Antibody Fv designs against a ribosome hibernation promoting factor

An isoleucine on a β-strand, surrounded by side chains from both antibody chains, marked the starting site on the ribosome hibernation promoting factor of an unclassified Candidatus Omnitrophota bacterium. All structures were computed, as was every judgment of whether binding rose, fell or held steady; nothing was measured.

Target, possibly a single domain: MNLVITGRHFDLTENLKEEIHKKTERFKRYFSHIIDVHVVISREKGRYQVEIILSAKKLICTSKEEGNDLYLCLNKAIEKIETQLSHLKDKIKDKP

Starting Fv: VH: QVQLQESGPGLVKPSETLSLTCTVSGSSISNALYHWVRQPPGKGLEGLGVISPSGVTQYNSALMSRVTISKDNSKSQVSLKMSSLTAADTAVYYCARKDPETNEYVWGQGTTVTVSS VL: DIQMTQSPSSLSASLGDRVTISCSASQGIDKNLNWYQQKPDGTVKLLIYYADRLESGVPSRFSGSGSGTDYTLTISSLQPEDIATYYCQQYGEALWTFGGGTKLEIK

Structure prediction before any mutation:
């Protein structure tokens, strides 16, 4: 699984990168063949935006959250991807 | 600012293959999703497919046997190919991007394709 | 694919009227729904994202609501520049699908 983290108007600390890595590893619980995950974090007018794009064989999942609390936005964006993975994996039957 | 420009033939014969190119300026295409959408005359918008940052594609199930989307990150180009054209494929074809950094949806101006003998 | 059913297909209303447009998805899309405006010249503009969040630069008379499968676009006080066709579009999966559109005309 290749993880790409991008920050816009926002400094990505090593602690935050480690937390993102830890949270995105949870996606493997739902789907074993994940190609990459792009996490984009931006700050605009005092609000955080977190967007996640996950690519796996035969499926693409996306989520976006906006709010005042970065970790809450990150958690919600992660949960939306997990919900999509859970629903879509049943359609694809790609689990080994 | 990110701009998308579709290019390709305006007139194509039935049974031939349509090839369209979306040229993206003002940003790299390596970190965004790109979509092809069309609109037949007097009808609504129809999504054709999507390509991910890694090059994974998903297609409209009614068209998936005839549609291929690809990209070239070094040329900032996203391509659409559609085989076995009929008159029903006459439409304005758009490429579109969601900008993950600005949360803006950017659409190209569209290119008109007419399928006629 | 997720099918989007949009109603009405056309609508005629007076200036200042409150206008509502409905969109229904064939399965739950968890508020992953955009509303677009297409002007007569063909220009497509995003109005509402995530079902109820107003895009920057869009007048506040536009609003969205809904959850699950059922969503609504509202124009609180119709203005002359609102003559357009409106589309809902889901992104509950990466493949976009659109409603059939609602052509809005001013009486």

The prefixes H: and L: mark the binder's heavy and light chains, and unprefixed residues belong to the target. Numbering is sequential along each chain, not by an antibody scheme.

That isoleucine, I60, lay against H:S52, H:V56, H:Q58 and L:A94. Nearby, H:L33 and H:P53 covered I53, H:S52 and H:S54 hydrogen-bonded to S55, and H:K98 formed a salt bridge with E51. Each design was made from, and compared with, the best so far, called the baseline, which was initially the starting Fv.

Design 1 combined H:S52T with H:N103Q and scored below the baseline. H:S52 in CDR-H2 had bonded to S55 while touching I60, and H:N103 in CDR-H3 had rested on K64. Both substitutions kept the polar group and added a carbon, so crowding was possible, but the variant could not be placed reliably on the target.

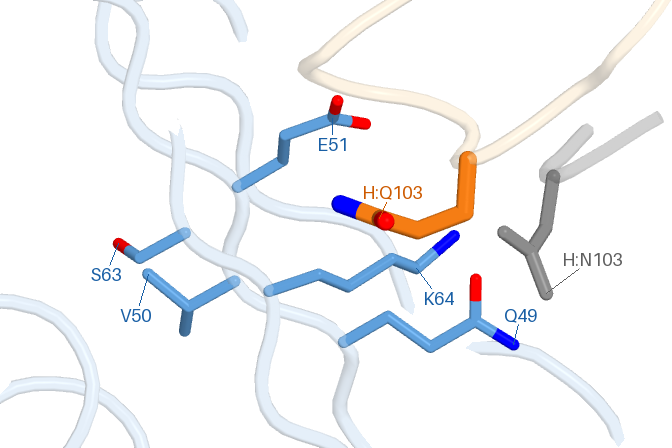
H:N103Q overlaid on the baseline pose near E51 and K64, with the old side chain gray, the new one orange and target residues blue. The close-ups each come from a single predicted structure, whose polar contacts are dashed; the text counts only contacts that most of the models share.

Design 2 carried H:L33I and H:S54Y, and predicted binding was reduced. Isoleucine moved the branch point of the CDR-H1 side chain covering I53, while tyrosine put a large ring where a small hydroxyl had reached S55. The resulting complex was uncertain, and either change could have been responsible.

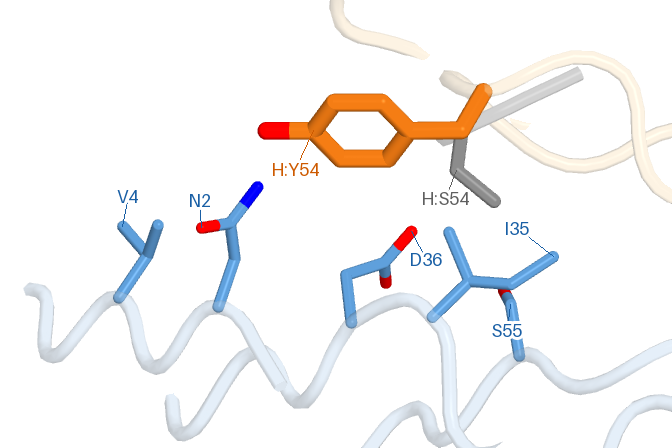
H:S54Y with I35, D36 and S55.

With H:S52V and L:D30Q, design 3 had weaker predicted binding. Valine lacked the hydroxyl that H:S52 offered S55, and glutamine removed a CDR-L1 charge at the fringe of K80. Losing either polar feature might have mattered, though no dependable model showed the new contacts.

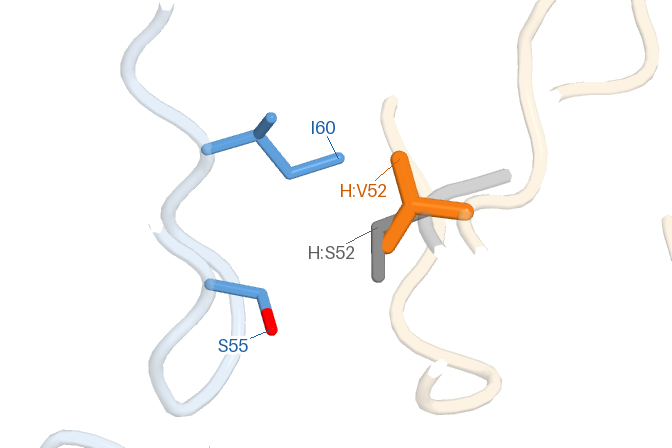
H:S52V with S55 and I60.

Design 4 paired H:S30N with H:L33W, and the modelled interaction got weaker. H:S30 had only grazed H38, whereas H:L33 sat directly on I53. Tryptophan may have been too large for that space, but this remained an inference from a double substitution with no settled pose.

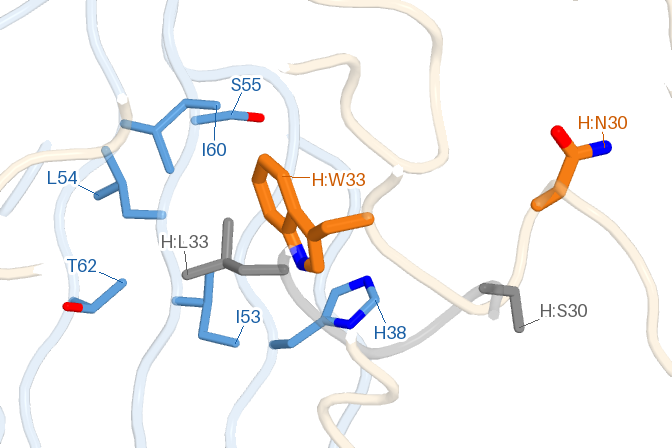
H:L33W and H:S30N with H38, I53, S55 and I60.

L:D30S and L:A94Y made up design 5, which scored below the baseline. Serine took away the negative charge near K80, and tyrosine replaced the CDR-L3 methyl group touching I60. A ring may not have fitted beside an isoleucine already so enclosed; the prediction was too uncertain to tell.

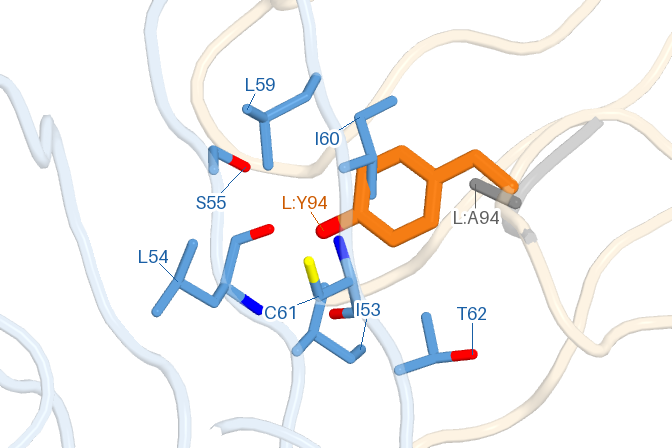
L:A94Y superimposed on the baseline pose, with L59, I60 and T62.

Design 6 introduced H:L33K and H:S52M, and predicted binding was reduced. Lysine brought a charge to the hydrophobic contact with I53, and methionine gave up the hydrogen bond to S55 while adding length. Both were plausible liabilities, although no trustworthy arrangement of the complex emerged.

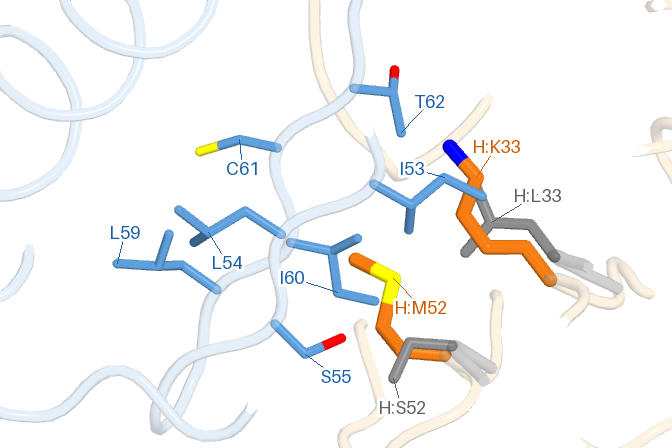
H:L33K and H:S52M superimposed on the baseline pose, with I53, S55 and I60.

In design 7, H:P100F left predicted binding essentially unchanged, and the baseline was kept. The CDR-H3 proline had rested on V40. Phenylalanine offered more hydrophobic surface but less backbone restraint, and with its placement unresolved, the contacts did not explain the tie.

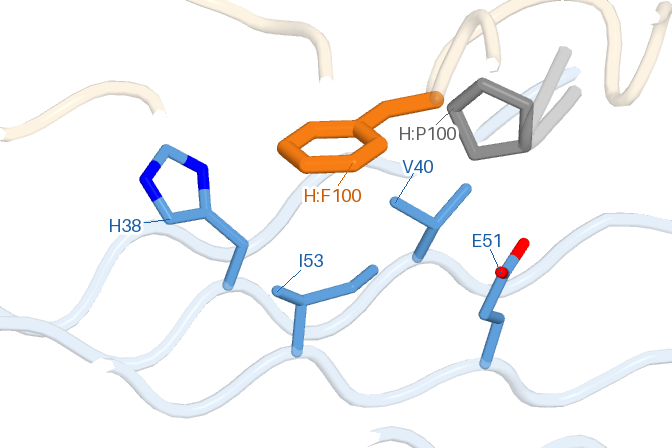
H:P100F with H38, V40, E51 and I53.

H:S54D alone gave design 8 weaker predicted binding. The serine had hydrogen-bonded to S55, with the acidic D36 nearby. Aspartate's extra bulk may have disturbed that bond, and its charge may have repelled D36, though no reliable structure confirmed either effect.

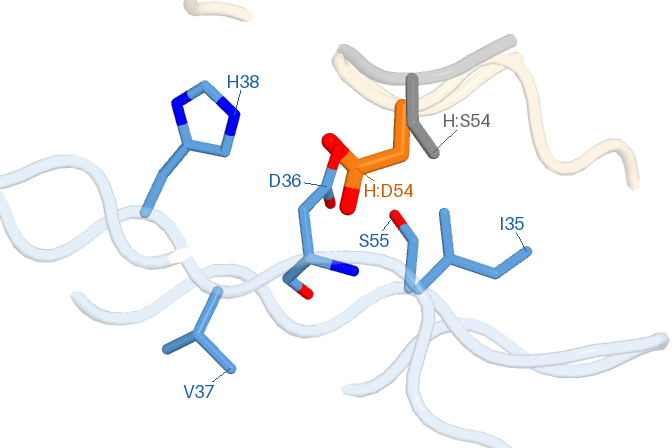
H:S54D overlaid on the baseline pose, with D36, H38 and S55.

Design 9, with H:N103E and L:A94F, scored below the baseline. Glutamate could in principle have paired with K64, which the asparagine had touched, but the complex was poorly defined. As in design 5, a ring had replaced the alanine against I60, which hinted at limited room without isolating the cause.

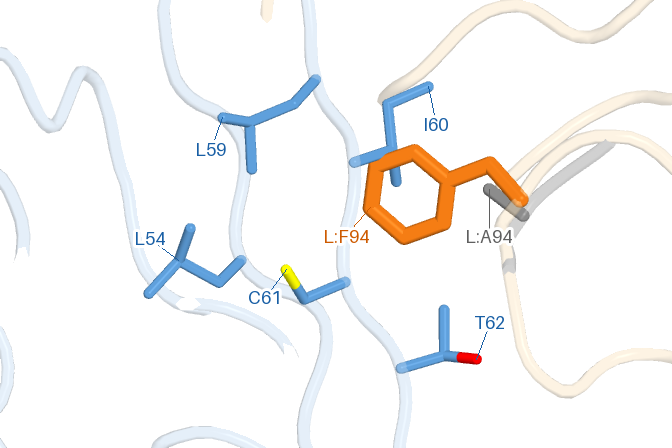
L:A94F overlaid on the baseline pose, with L59, I60 and T62.

Design 10 joined H:N31Q to H:K98E, and the modelled interaction got weaker. H:N31 had only brushed H38 and I53. The charge reversal in CDR-H3 removed the salt bridge to E51 and would have set acid against acid, a likely cost, although the variant's position on the target was doubtful.

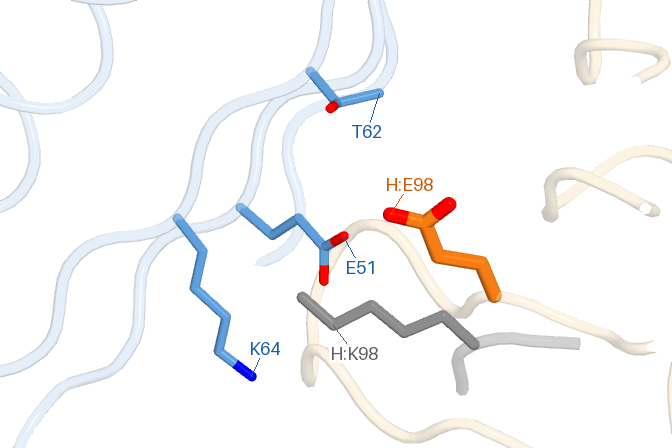
H:K98E superimposed on the baseline pose, with E51, T62 and K64.

Design 11 tested H:Q58Y, and predicted binding was reduced. The CDR-H2 glutamine had lain against I60. A rigid ring perhaps followed that surface less well than a flexible amide side chain, but no convincing pose was available to check.

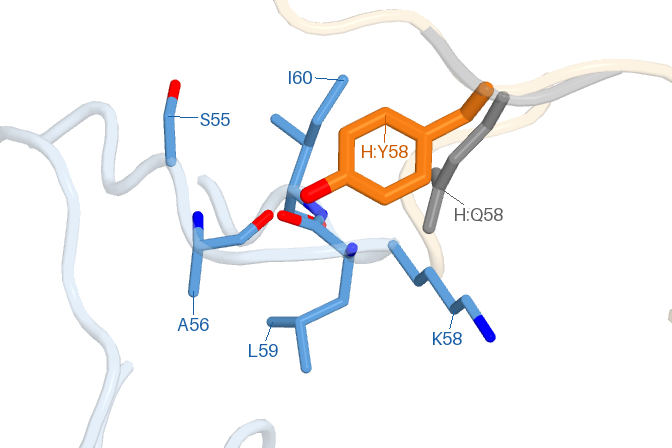
H:Q58Y overlaid on the baseline pose, with K58, L59 and I60.

Design 12 combined H:P53M with L:G92D and scored far above the baseline. Methionine kept the proline's contacts with H38 and I53, using a longer, more adaptable side chain. In CDR-L3, where glycine had hardly reached Q84, aspartate formed a salt bridge with K80 on the target's helix and a backbone hydrogen bond with T62. H:E101 also gained packing and a hydrogen bond at T6. The new charge pair was an appealing explanation, but neither substitution was tried alone. Both were carried into the new baseline.

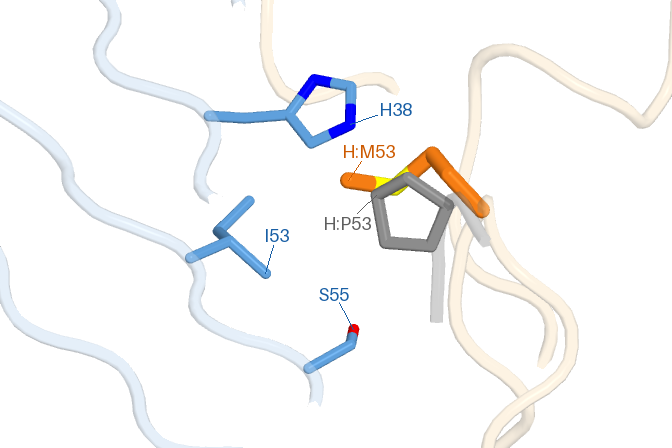
H:P53M with H38, I53 and S55.

With H:L33Y and H:P100L, design 13 had far weaker predicted binding. In the new baseline, H:P100 lay on I53 and H:L33 only skimmed it. Enlarging both may have crowded that residue, and leucine also gave up proline's restraint on the loop. The variant had no credible pose to distinguish these effects.

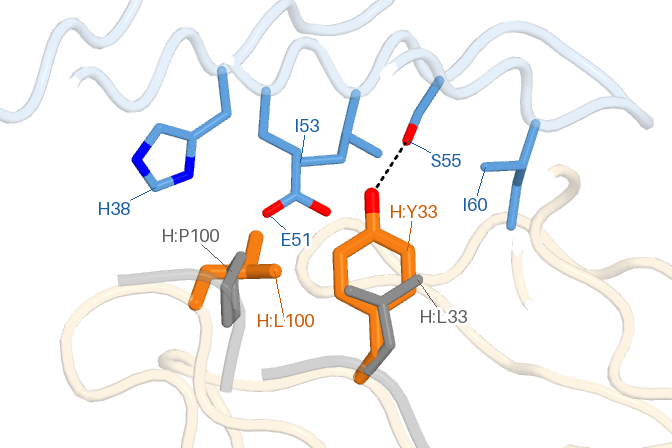
H:P100L and H:L33Y with H38, E51, I53 and I60.

Design 14 carried H:K98Y and L:E93L, and predicted binding was improved. H:K98 had paired with E51 but also sat close to the like-charged K64. Tyrosine lay against E51 and hydrogen-bonded to both, suggesting that a neutral donor and acceptor suited this mixed-charge spot better than either lysine or glutamate. Meanwhile, leucine settled against Q84, where L:E93 had made only slight contact with T62. The gain could not be divided between the substitutions, and both joined the baseline.

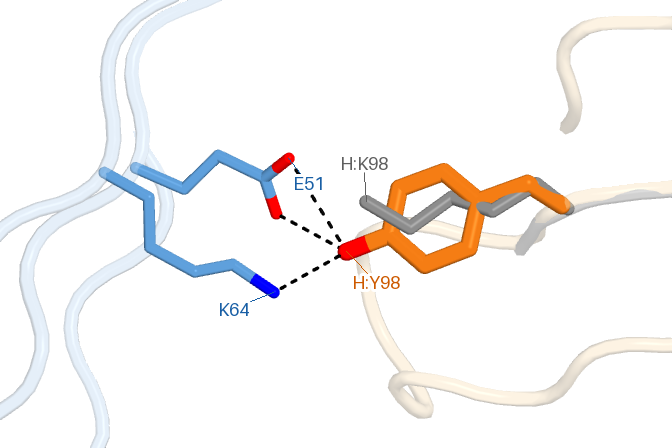
H:K98Y with E51 and K64.

H:S54N in design 15 made the modelled interaction much weaker. The serine had by then been hydrogen-bonding to both D36 and S55. Asparagine kept neither bond and only grazed I60, C61, Q84 and L88, while H:L33 lost its contact with I53. These different neighbors implied a shifted binder. Together with the tyrosine and aspartate variants, this suggested that the position had little room for more than serine.

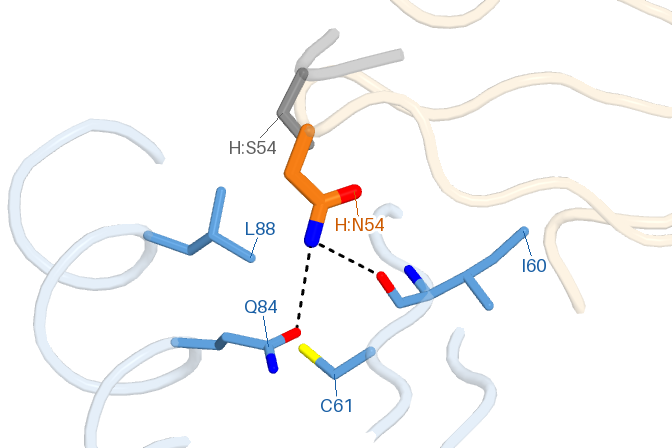
H:S54N with I60, C61, Q84 and L88, the baseline binder overlaid on the new pose.

Design 16 made the single substitution L:Y91Q and scored above the baseline, which it replaced. The CDR-L3 tyrosine had leaned on K64, whereas glutamine only just reached T62. Elsewhere, H:Q58 gained packing against L59 and I60. The local contacts did not explain the gain; removing the ring may have let the heavy chain sit more closely.

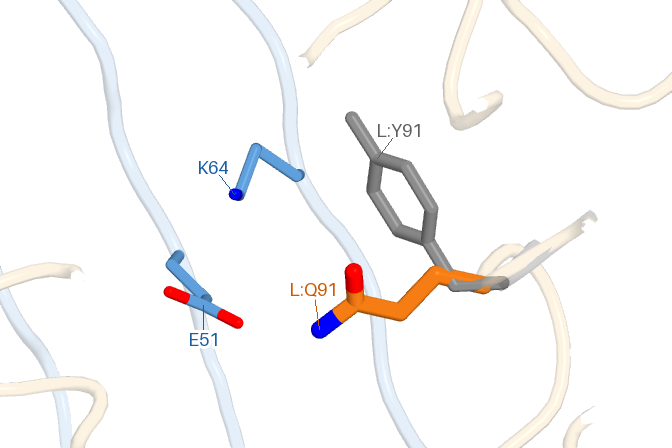
L:Y91Q with E51 and K64.

Design 16 was the best overall. It carried H:P53M, H:K98Y, L:Y91Q, L:G92D and L:E93L, had a confidently modelled interface, and scored far above the starting Fv.

Final Fv: VH: QVQLQESGPGLVKPSETLSLTCTVSGSSISNALYHWVRQPPGKGLEGLGVISMSGVTQYNSALMSRVTISKDNSKSQVSLKMSSLTAADTAVYYCARYDPETNEYVWGQGTTVTVSS VL: DIQMTQSPSSLSASLGDRVTISCSASQGIDKNLNWYQQKPDGTVKLLIYYADRLESGVPSRFSGSGSGTDYTLTISSLQPEDIATYYCQQQDLALWTFGGGTKLEIK

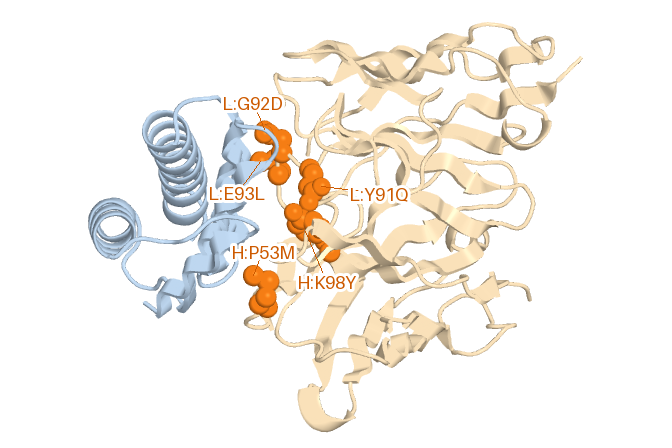
The whole final complex, with the target pale blue, the binder pale orange and side chains that differ from the start as orange spheres.

The predictions favored a close fit over the target's strands. I60 was enclosed by H:V50, H:S52, H:V56, H:Q58 and L:A94, all small or flexible, while the nonpolar H:L33, H:M53 and H:P100 covered I53. S55 was best served by the small hydroxyls of H:S52 and H:S54. Around this core, the favored design offered a neutral hydroxyl, H:Y98, to E51 and K64, and a hydrogen bond from H:E101 to T6. It also matched charges, with L:D30 and L:D92 at K80 and L:R53 at E66, although L:D30 remained near the like-charged E65 and L:R53 near R47.

The predictions argued most directly against enlarging H:S54 or putting a ring at H:Q58. Replacing H:L33 or H:S52, adding a ring at L:A94 and placing an acid opposite E51 were also disfavored, though only in paired substitutions. On this computed evidence, the target preferred compact packing on its isoleucines, serines beside S55, a neutral polar group between E51 and K64, and acidic partners for K80.